# Substitutions in a minibinder against dihydrofolate reductase

The starting design was a helical minibinder of 76 residues, modelled against dihydrofolate reductase from Planctomycetia. All structures and binding outcomes described here were computed rather than measured.

Target sequence: MSDKVSSVGALTAIVAMTPAGVIGLNGDMPWRLSSDLRRFKKLTLGGVLIMGRKTYDSIGRPLPGRQTVVITRQDEWSADGVHRAKSPEEALEVAAELAGSAKNGAYVVGGAEIYRQLMPSCEKVFLTRVLSQVQGDTHLDLDLSGFDIVEQTRIPASDRDDVPTEFVKLRRKKSVRH

Starting binder sequence: NEEELEKELIKRRRELFEAARQGDLKAFAKYFKKFKKTLKKLPEEDREEWWMWVAFGFMYNEPPEEIAAIFRKLYN

Structure prediction before any mutation:
Amino acid sequence: MSDKVSSVGALTAIVAMTPAGVIGLNGDMPWRLSSDLRRFKKLTLGGVLIMGRKTYDSIGRPLPGRQTVVITRQDEWSADGVHRAKSPEEALEVAAELAGSAKNGAYVVGGAEIYRQLMPSCEKVFLTRVLSQVQGDTHLDLDLSGFDIVEQTRIPASDRDDVPTEFVKLRRKKSVRH
Amino acid sequence: NEEELEKELIKRRRELFEAARQGDLKAFAKYFKKFKKTLKKLPEEDREEWWMWVAFGFMYNEPPEEIAAIFRKLYN
């Protein structure tokens, strides 16, 4: 068991999707949610973001005001202003070191494979439920069965939101004896 | 005004994503420059949200490497 997860504080997965798990359609997100973008910034500013290489390559550069850890096995991959990790375990070690100076902790931001590999190490999940019936061609399937909902807030659509959302905070269940 | 500027930015974002979906490198670079130029008309503190909306759109939808390279180069 790595002490690095404990020293980073509560590792949090942060994600937005519809109840059906839709995250994309035709090369884009099929919604505009200005309120969710502002919340993501507020939650993560000053913190550490952990992501896969494909996710990083798709956003093009680090998000300002956050430190970025990118997981890739490619030995020659690098990017300015980014901390590279060769494995999920190394990413947790790097994030723990960085979070020693970070104000808002560490967040797992995808993609799907990185969520799958790091979800067991997450103490929290911040989930935006996008309350849309939109059909998509790109879905995310997260296993949240190990978590309890501890807070849930309905967010009405603002003038720059296409649909209302629900912001859900989940925390890992305590061990239960069988 | 701000409302007209917002409508223009939404149009420019749509043009940008359509060019990316088609793999049209020349159109993508053109529309990226137009989007960036229009965005500079906003106060500095309002620009990041628009960039995040662009970035997150591409995050879930992996554009061709040539498009991603243009995006990275011109984002500066």
């Amino acid at each position: 068991m790595s002490d690095k997860v404990s020293s980073v504080g509560a590792l949090t997965a942060i994600v937005a999707m519809t109840p059906a798990g839709v995250i994309g359609l035709n090369g884009d997100m099929p919604w505009r949610l200005s309120s969710d973008l502002r919340r993501f910034k507020k939650l993560t500013l000053g913190g550490v973001l952990i992501m896969g290489r494909k996710t990083y390559d798709s956003i093009g550069r680090p998000l300002p005001g956050r430190q970025t850890v990118v997981i890739t096995r490619q030995d020659e991959w690098s990017a300015d202003g980014v901390h590279r990790a060769k494995s999920p375990e190394e990413a947790l070690e790097v994030a723990a070191e960085l979070a020693g100076s970070a104000k808002n902790g560490a967040y797992v931001v995808g993609g799907a494979e990185i969520y799958r590999q790091l979800m067991p190490s997450c103490e929290k999940v911040f989930l935006t439920r996008v309350l849309s019936q939109v059909q998509g061609d790109t879905h995310l399937d997260l296993d949240l069965s190990g978590f309890d909902i501890v807070e849930q807030t309905r967010i009405p659509a603002s003038d720059r939101d296409d649909v209302p959302t629900e912001f859900v905070k989940l925390r890992r269940k305590k061990s239960v004896r069988h | 005004n701000e409302e007209e500027l917002e409508k223009e930015l939404i149009k420019r974002r749509r043009e940008l994503f359509e060019a990316a979906r088609q793999g049209d490198l020349k159109a993508f670079a053109k529309y990226f420059k137009k989007f960036k130029k229009t965005l500079k008309k906003l106060p500095e503190e309002d620009r990041e949200e628009w960039w995040m909306w662009v970035a997150f759109g591409f995050m879930y939808n992996e554009p061709p490497e040539e498009i991603a390279a243009i995006f990275r180069k011109l984002y500066n």

Binder helix 3 supplied much of the interface. Its M52, W53, F56 and Y60 lay against a largely hydrophobic surface that included target I23, M29, L37 and F40, while its E48 and E49 formed salt bridges with target R38, K41 and R66. Binder N61, in the following loop, hydrogen-bonded to the backbone of target D28. On the flanks, helix 1 reached target D28, R32 and R160, and helix 4 rested on target I59, G60 and R61.

## F17K + E48D + A68R

Against the starting design, F17K + E48D + A68R lost heavily on predicted binding. Binder K17 added a salt bridge to target D28, and the shorter D48 kept those to target K41 and R66. However, R68 on helix 4 brought a positive charge near target R53, and repulsion may have outweighed the gain.

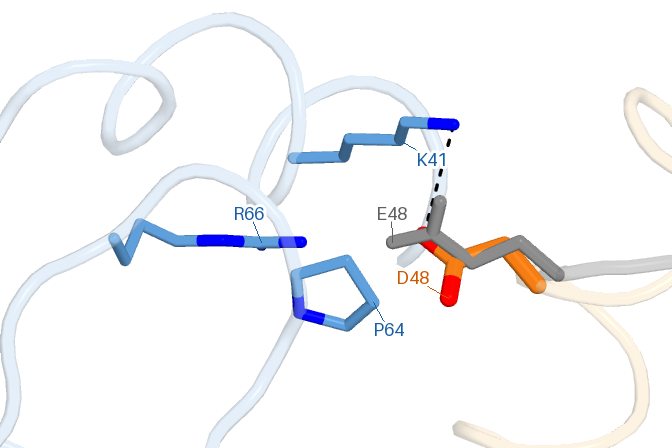
E48D is shown near target K41, P64 and R66, with the old side chain gray, the new one orange and target residues blue. These views use one predicted model apiece and draw its polar contacts as dashes; the discussion ignores those that don't recur across predictions.

## E48F + F58V + N61A

This candidate was predicted to bind far less avidly than the starting design. Binder F48 exchanged two salt bridges for packing on target F40, K41 and L63, and A61 lost the hydrogen bond to target D28. Although V58 sat closer against target S58, the added packing apparently could not replace the polar contacts.

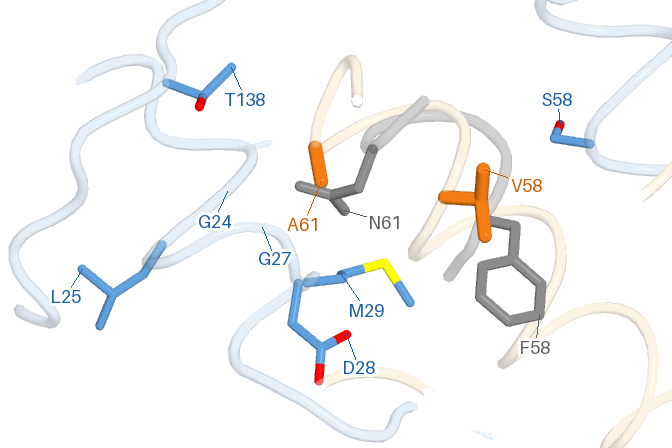
N61A and F58V are shown with target G27, D28 and S58.

## R13L + M52L + A68L

This candidate was predicted to be a stronger binder than the starting design. On helix 1, L13 gave up a salt bridge with target D28 to pack on target M29. Binder L52 kept methionine's contacts with target L37 and F40 and added L63, suggesting that a branched side chain suited this hydrophobic patch. Binder L68 only grazed the target. All three substitutions were carried forward, their separate contributions unknown.

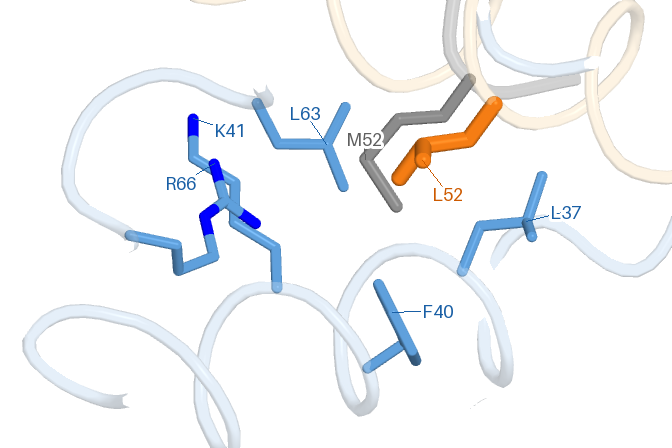
M52L is shown among target L37, F40 and L63.

## L13M + F58N + N61D

These substitutions greatly weakened predicted binding relative to the best design so far. Binder M13 and N58 loosened the packing on target M29 and S58, respectively. Binder D61 kept a hydrogen bond to the backbone of target G27 but lost the one to D28, and its charge lay near target D137, a plausible source of repulsion.

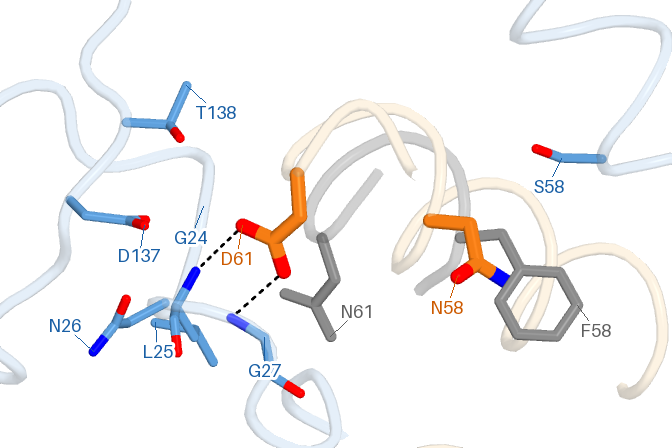
N61D and F58N are shown with target G27, S58 and D137.

## E6K + F58L + N61Y

With these substitutions, modelled binding deteriorated sharply. Binder E6 had paired with target R32 and R160, and a positively charged lysine could replace neither salt bridge. Binder L58 made little contact with target S58, while Y61 kept the hydrogen bond to target D28 but not to G27. The charge reversal was one of several possible causes.

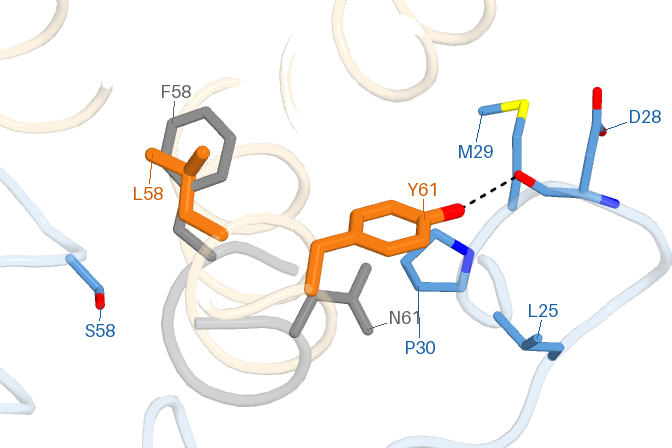
N61Y and F58L are shown near target D28 and S58, with the old binder laid onto the new pose.

## E6S + F17H + Y75D

When these were introduced into the best design so far, predicted binding was severely weakened. No reliable bound arrangement emerged, so the new contacts were unknown. The replaced residues had supported both flanks: binder E6 paired with target R32 and R160, F17 covered target M29 and P30, and Y75 lay on target G60 and R61.

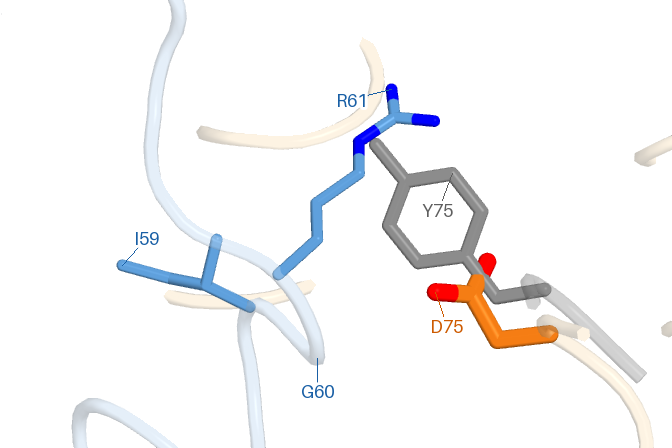
Y75D is shown beside target I59, G60 and R61.

## E48M + F71L

Against the best design so far, this pair lost by a wide margin on computed binding. Binder M48 traded the salt bridge with target R66 for packing on target R61, L63 and P64. The smaller L71 let go of target I59 and G60. The binder shifted and helix 1 lost contacts, suggesting that one or both original residues helped position it.

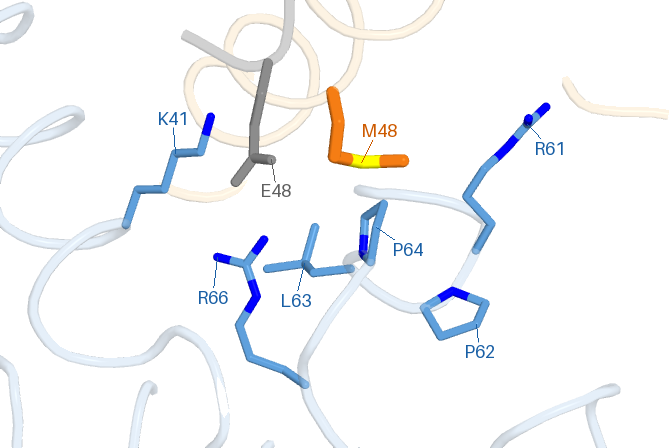
E48M is shown with target K41, R61, L63, P64 and R66.

## E49T + W53I + L68Q

This candidate was expected to bind far less avidly than the best design so far, and it could not be placed reliably on the target. Binder E49 had hydrogen-bonded to target S34, whereas L68 had made little contact. Binder W53 had spanned target M29 through R32 and hydrogen-bonded to the backbone there. Isoleucine lacks both the broad ring and its NH, making that substitution a reasonable suspect.

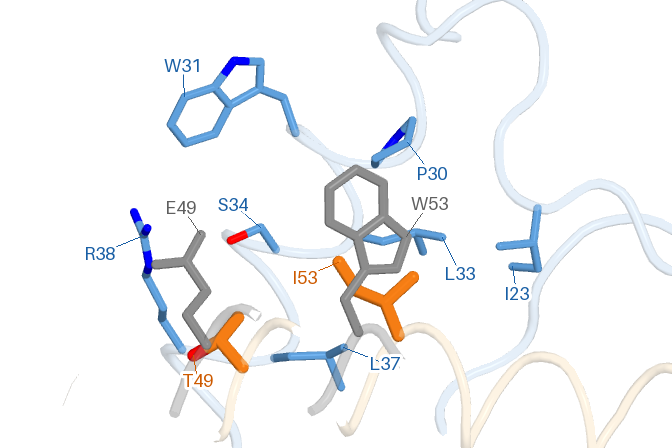
W53I and E49T are shown with target P30, W31, S34 and L37.

## G57Y + N76Q

This candidate was predicted to be a weaker binder. Binder Y57, replacing a helix 3 glycine with little contact, packed on target P30 and hydrogen-bonded to the backbone of target G27. Yet binder N61 lost its hydrogen bond to target D28, and terminal Q76 lost asparagine's bond to target G60. The new contacts may have cost more than they supplied.

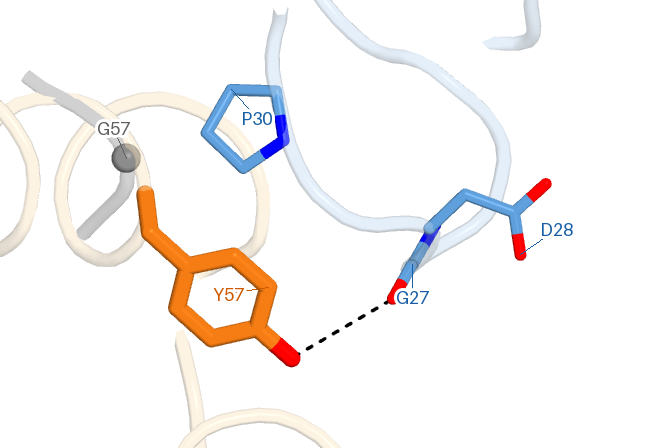
G57Y is shown beside target G27, D28 and P30.

## L13M + L52F + E65D

These substitutions greatly weakened predicted binding and left no dependable model of the complex. Binder L13 had touched target M29, and E65 on helix 4 had paired with target R53. Binder L52 had nestled among target L37, F40 and L63, where phenylalanine may have been too bulky, although no new contacts were available to confirm this.

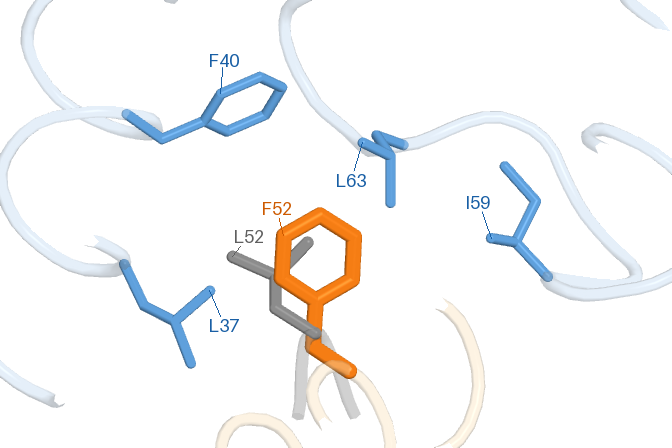
L52F is shown among target L37, F40, I59 and L63.

## R14L + E49L

Here, expected binding deteriorated. On helix 1, L14 packed on target M29 as arginine had. Binder L49 lay against target L37, R38 and K41 but could not hydrogen-bond to target S34. Packing also changed at binder L52, W53, F56 and Y60, with both gains and losses, so no single contact explained the result.

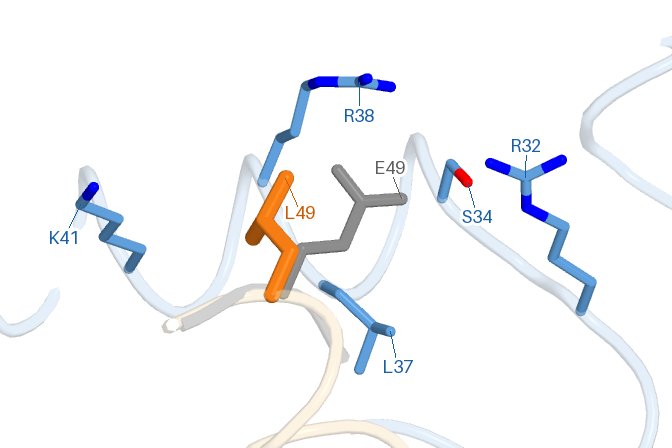
E49L is shown near target S34, L37, R38 and K41.

## E49S + M59Q + N61K

When these were introduced, predicted binding fell steeply. Binder S49 retained only the contact with target L37, and Q59 on helix 3 left target T55 and S58 for G111. Binder K61 gained a salt bridge with target D137 but surrendered the backbone hydrogen bonds to target G27 and D28. The new charge pair seemed insufficient to offset these losses.

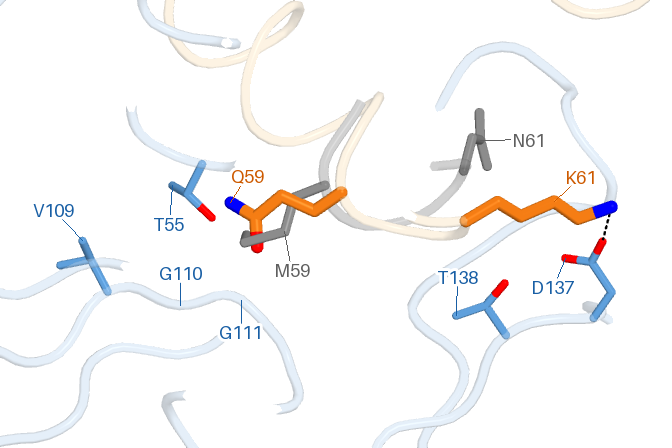
N61K and M59Q are shown near target T55, G111 and D137, with the old binder laid onto the new pose.

## E49I + Y60E

Against the best design so far, this pair roughly tied on predicted binding and was not kept. Binder I49 packed on target L37 and R38 without the hydrogen bond to S34, while E60 still touched target I23. Neither that bond nor the tyrosine ring appeared indispensable, though the substitutions could have offset each other.

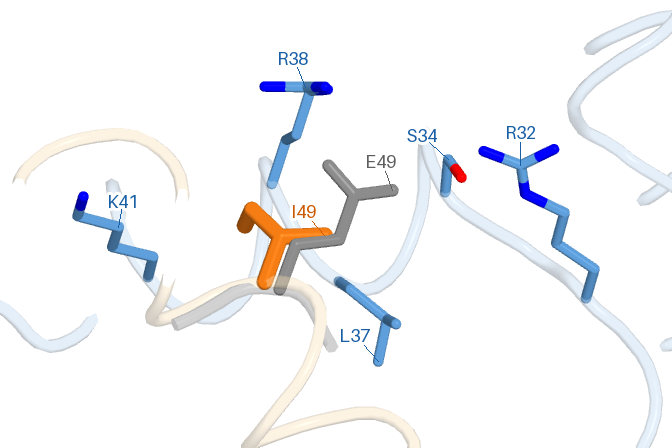
E49I is shown near target S34, L37 and R38.

## L13K + R21K + Y75A

This candidate was predicted to bind more avidly than the best design so far, and all three substitutions were carried forward. Binder K13 left target M29 and restored a salt bridge with target D28, while K21 lost arginine's contact with target G27. The small A75 kept only the contact with target G60. Binder W51 gained a hydrogen bond to the backbone of target I59, perhaps because removing the tyrosine let the surfaces settle differently.

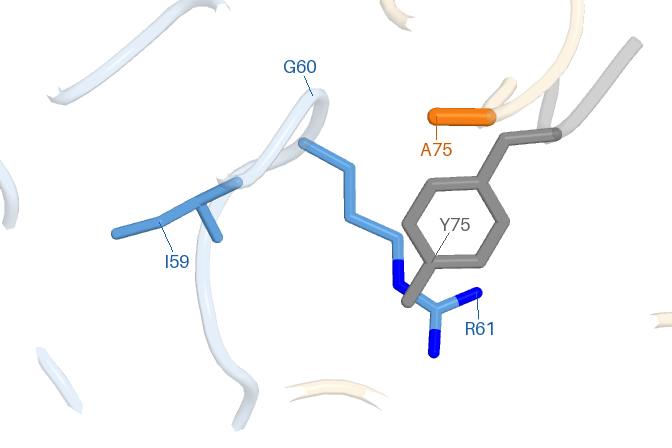
Y75A is shown beside target I59, G60 and R61.

## L68I + R72V

This candidate was predicted to be a stronger binder, and it became the best design so far. Binder I68 kept contact with target D57 but not S58. Binder V72 also packed on D57, giving up arginine's salt bridge there and its contacts with target W77 and S78. Meanwhile, binder W53 regained target L37. Compact side chains may have seated helix 4 better, but the contacts did not clearly explain the gain.

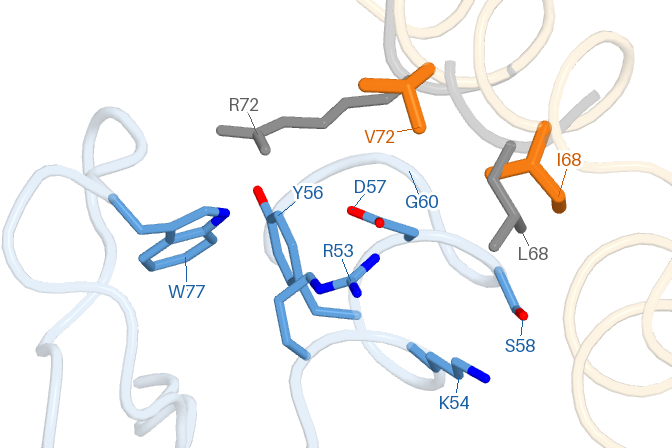
R72V and L68I are shown with target D57, S58 and W77.

## W53Y + G57S + Y60M

These substitutions greatly weakened predicted binding. Binder Y53 still touched target R32 but lost tryptophan's packing on target L37 and its hydrogen bond to the backbone of target W31. Binder M60 preserved the contacts with target I23 and M29. Although S57 hydrogen-bonded to target D28, binder N61 lost its own bond there, as it had in the G57Y candidate.

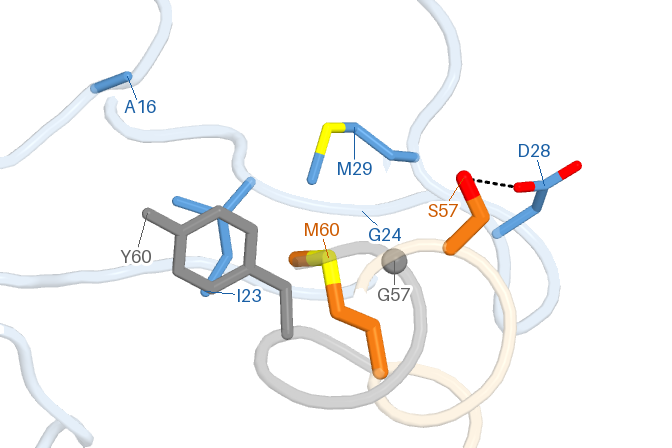
Y60M and G57S are shown with target I23, D28 and M29.

## I10Q + L52A + F56M

With these substitutions, modelled binding deteriorated markedly. On helix 1, Q10 only brushed target R32, as isoleucine had. Binder A52 touched target L37 instead of F40 and L63, and M56 kept target M29 and L37 but lost F40. Both positions thus withdrew from F40, probably leaving the hydrophobic patch underfilled.

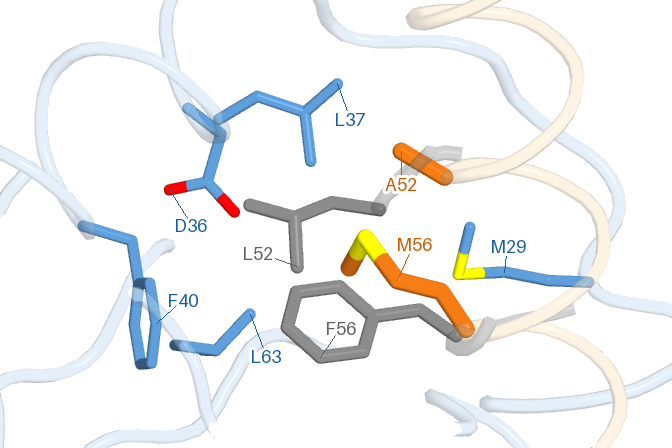
F56M and L52A are shown with target M29, L37, F40 and L63.

## The resulting design

The best design overall was the L68I + R72V candidate, which differed from the start by R13K + R21K + M52L + A68I + R72V + Y75A. It was predicted to bind far better than the starting design, with a confidently modelled interface.

Final binder sequence: NEEELEKELIKRKRELFEAAKQGDLKAFAKYFKKFKKTLKKLPEEDREEWWLWVAFGFMYNEPPEEIIAIFVKLAN

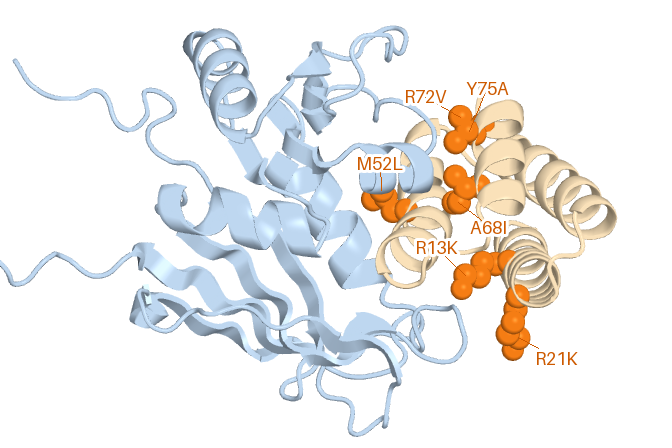
The whole final complex is shown with the target pale blue, the binder pale orange and side chains differing from the start as orange spheres.

## What this target wants from a binder

Because substitutions were always tested together, the preferences at individual positions remained inferences. The predictions favored a hydrophobic core on binder helix 3: leucine at 52 against target F40 and L63, phenylalanine at 56 against target M29, L37 and F40, and tryptophan at 53 to combine packing with a backbone hydrogen bond to target W31.

Around that core, they favored binder E48 near target K41 and R66, E6 near target R160, and a neutral N61 bonding to the backbone of target D28. Binder K13 complemented the charge of D28, though leucine also featured in an improved candidate. On helix 4, they favored F71 across target S58 through G60, accompanied by compact nonpolar residues at 68, 72 and 75. Binder positions 49 and 60 showed some tolerance.

The predictions argued against shrinking or overfilling the core, replacing binder G57, F58 or N61, and placing like charges near target R53 or D137. An added salt bridge or hydrogen bond was no guarantee of better predicted binding, especially when established contacts were lost alongside it.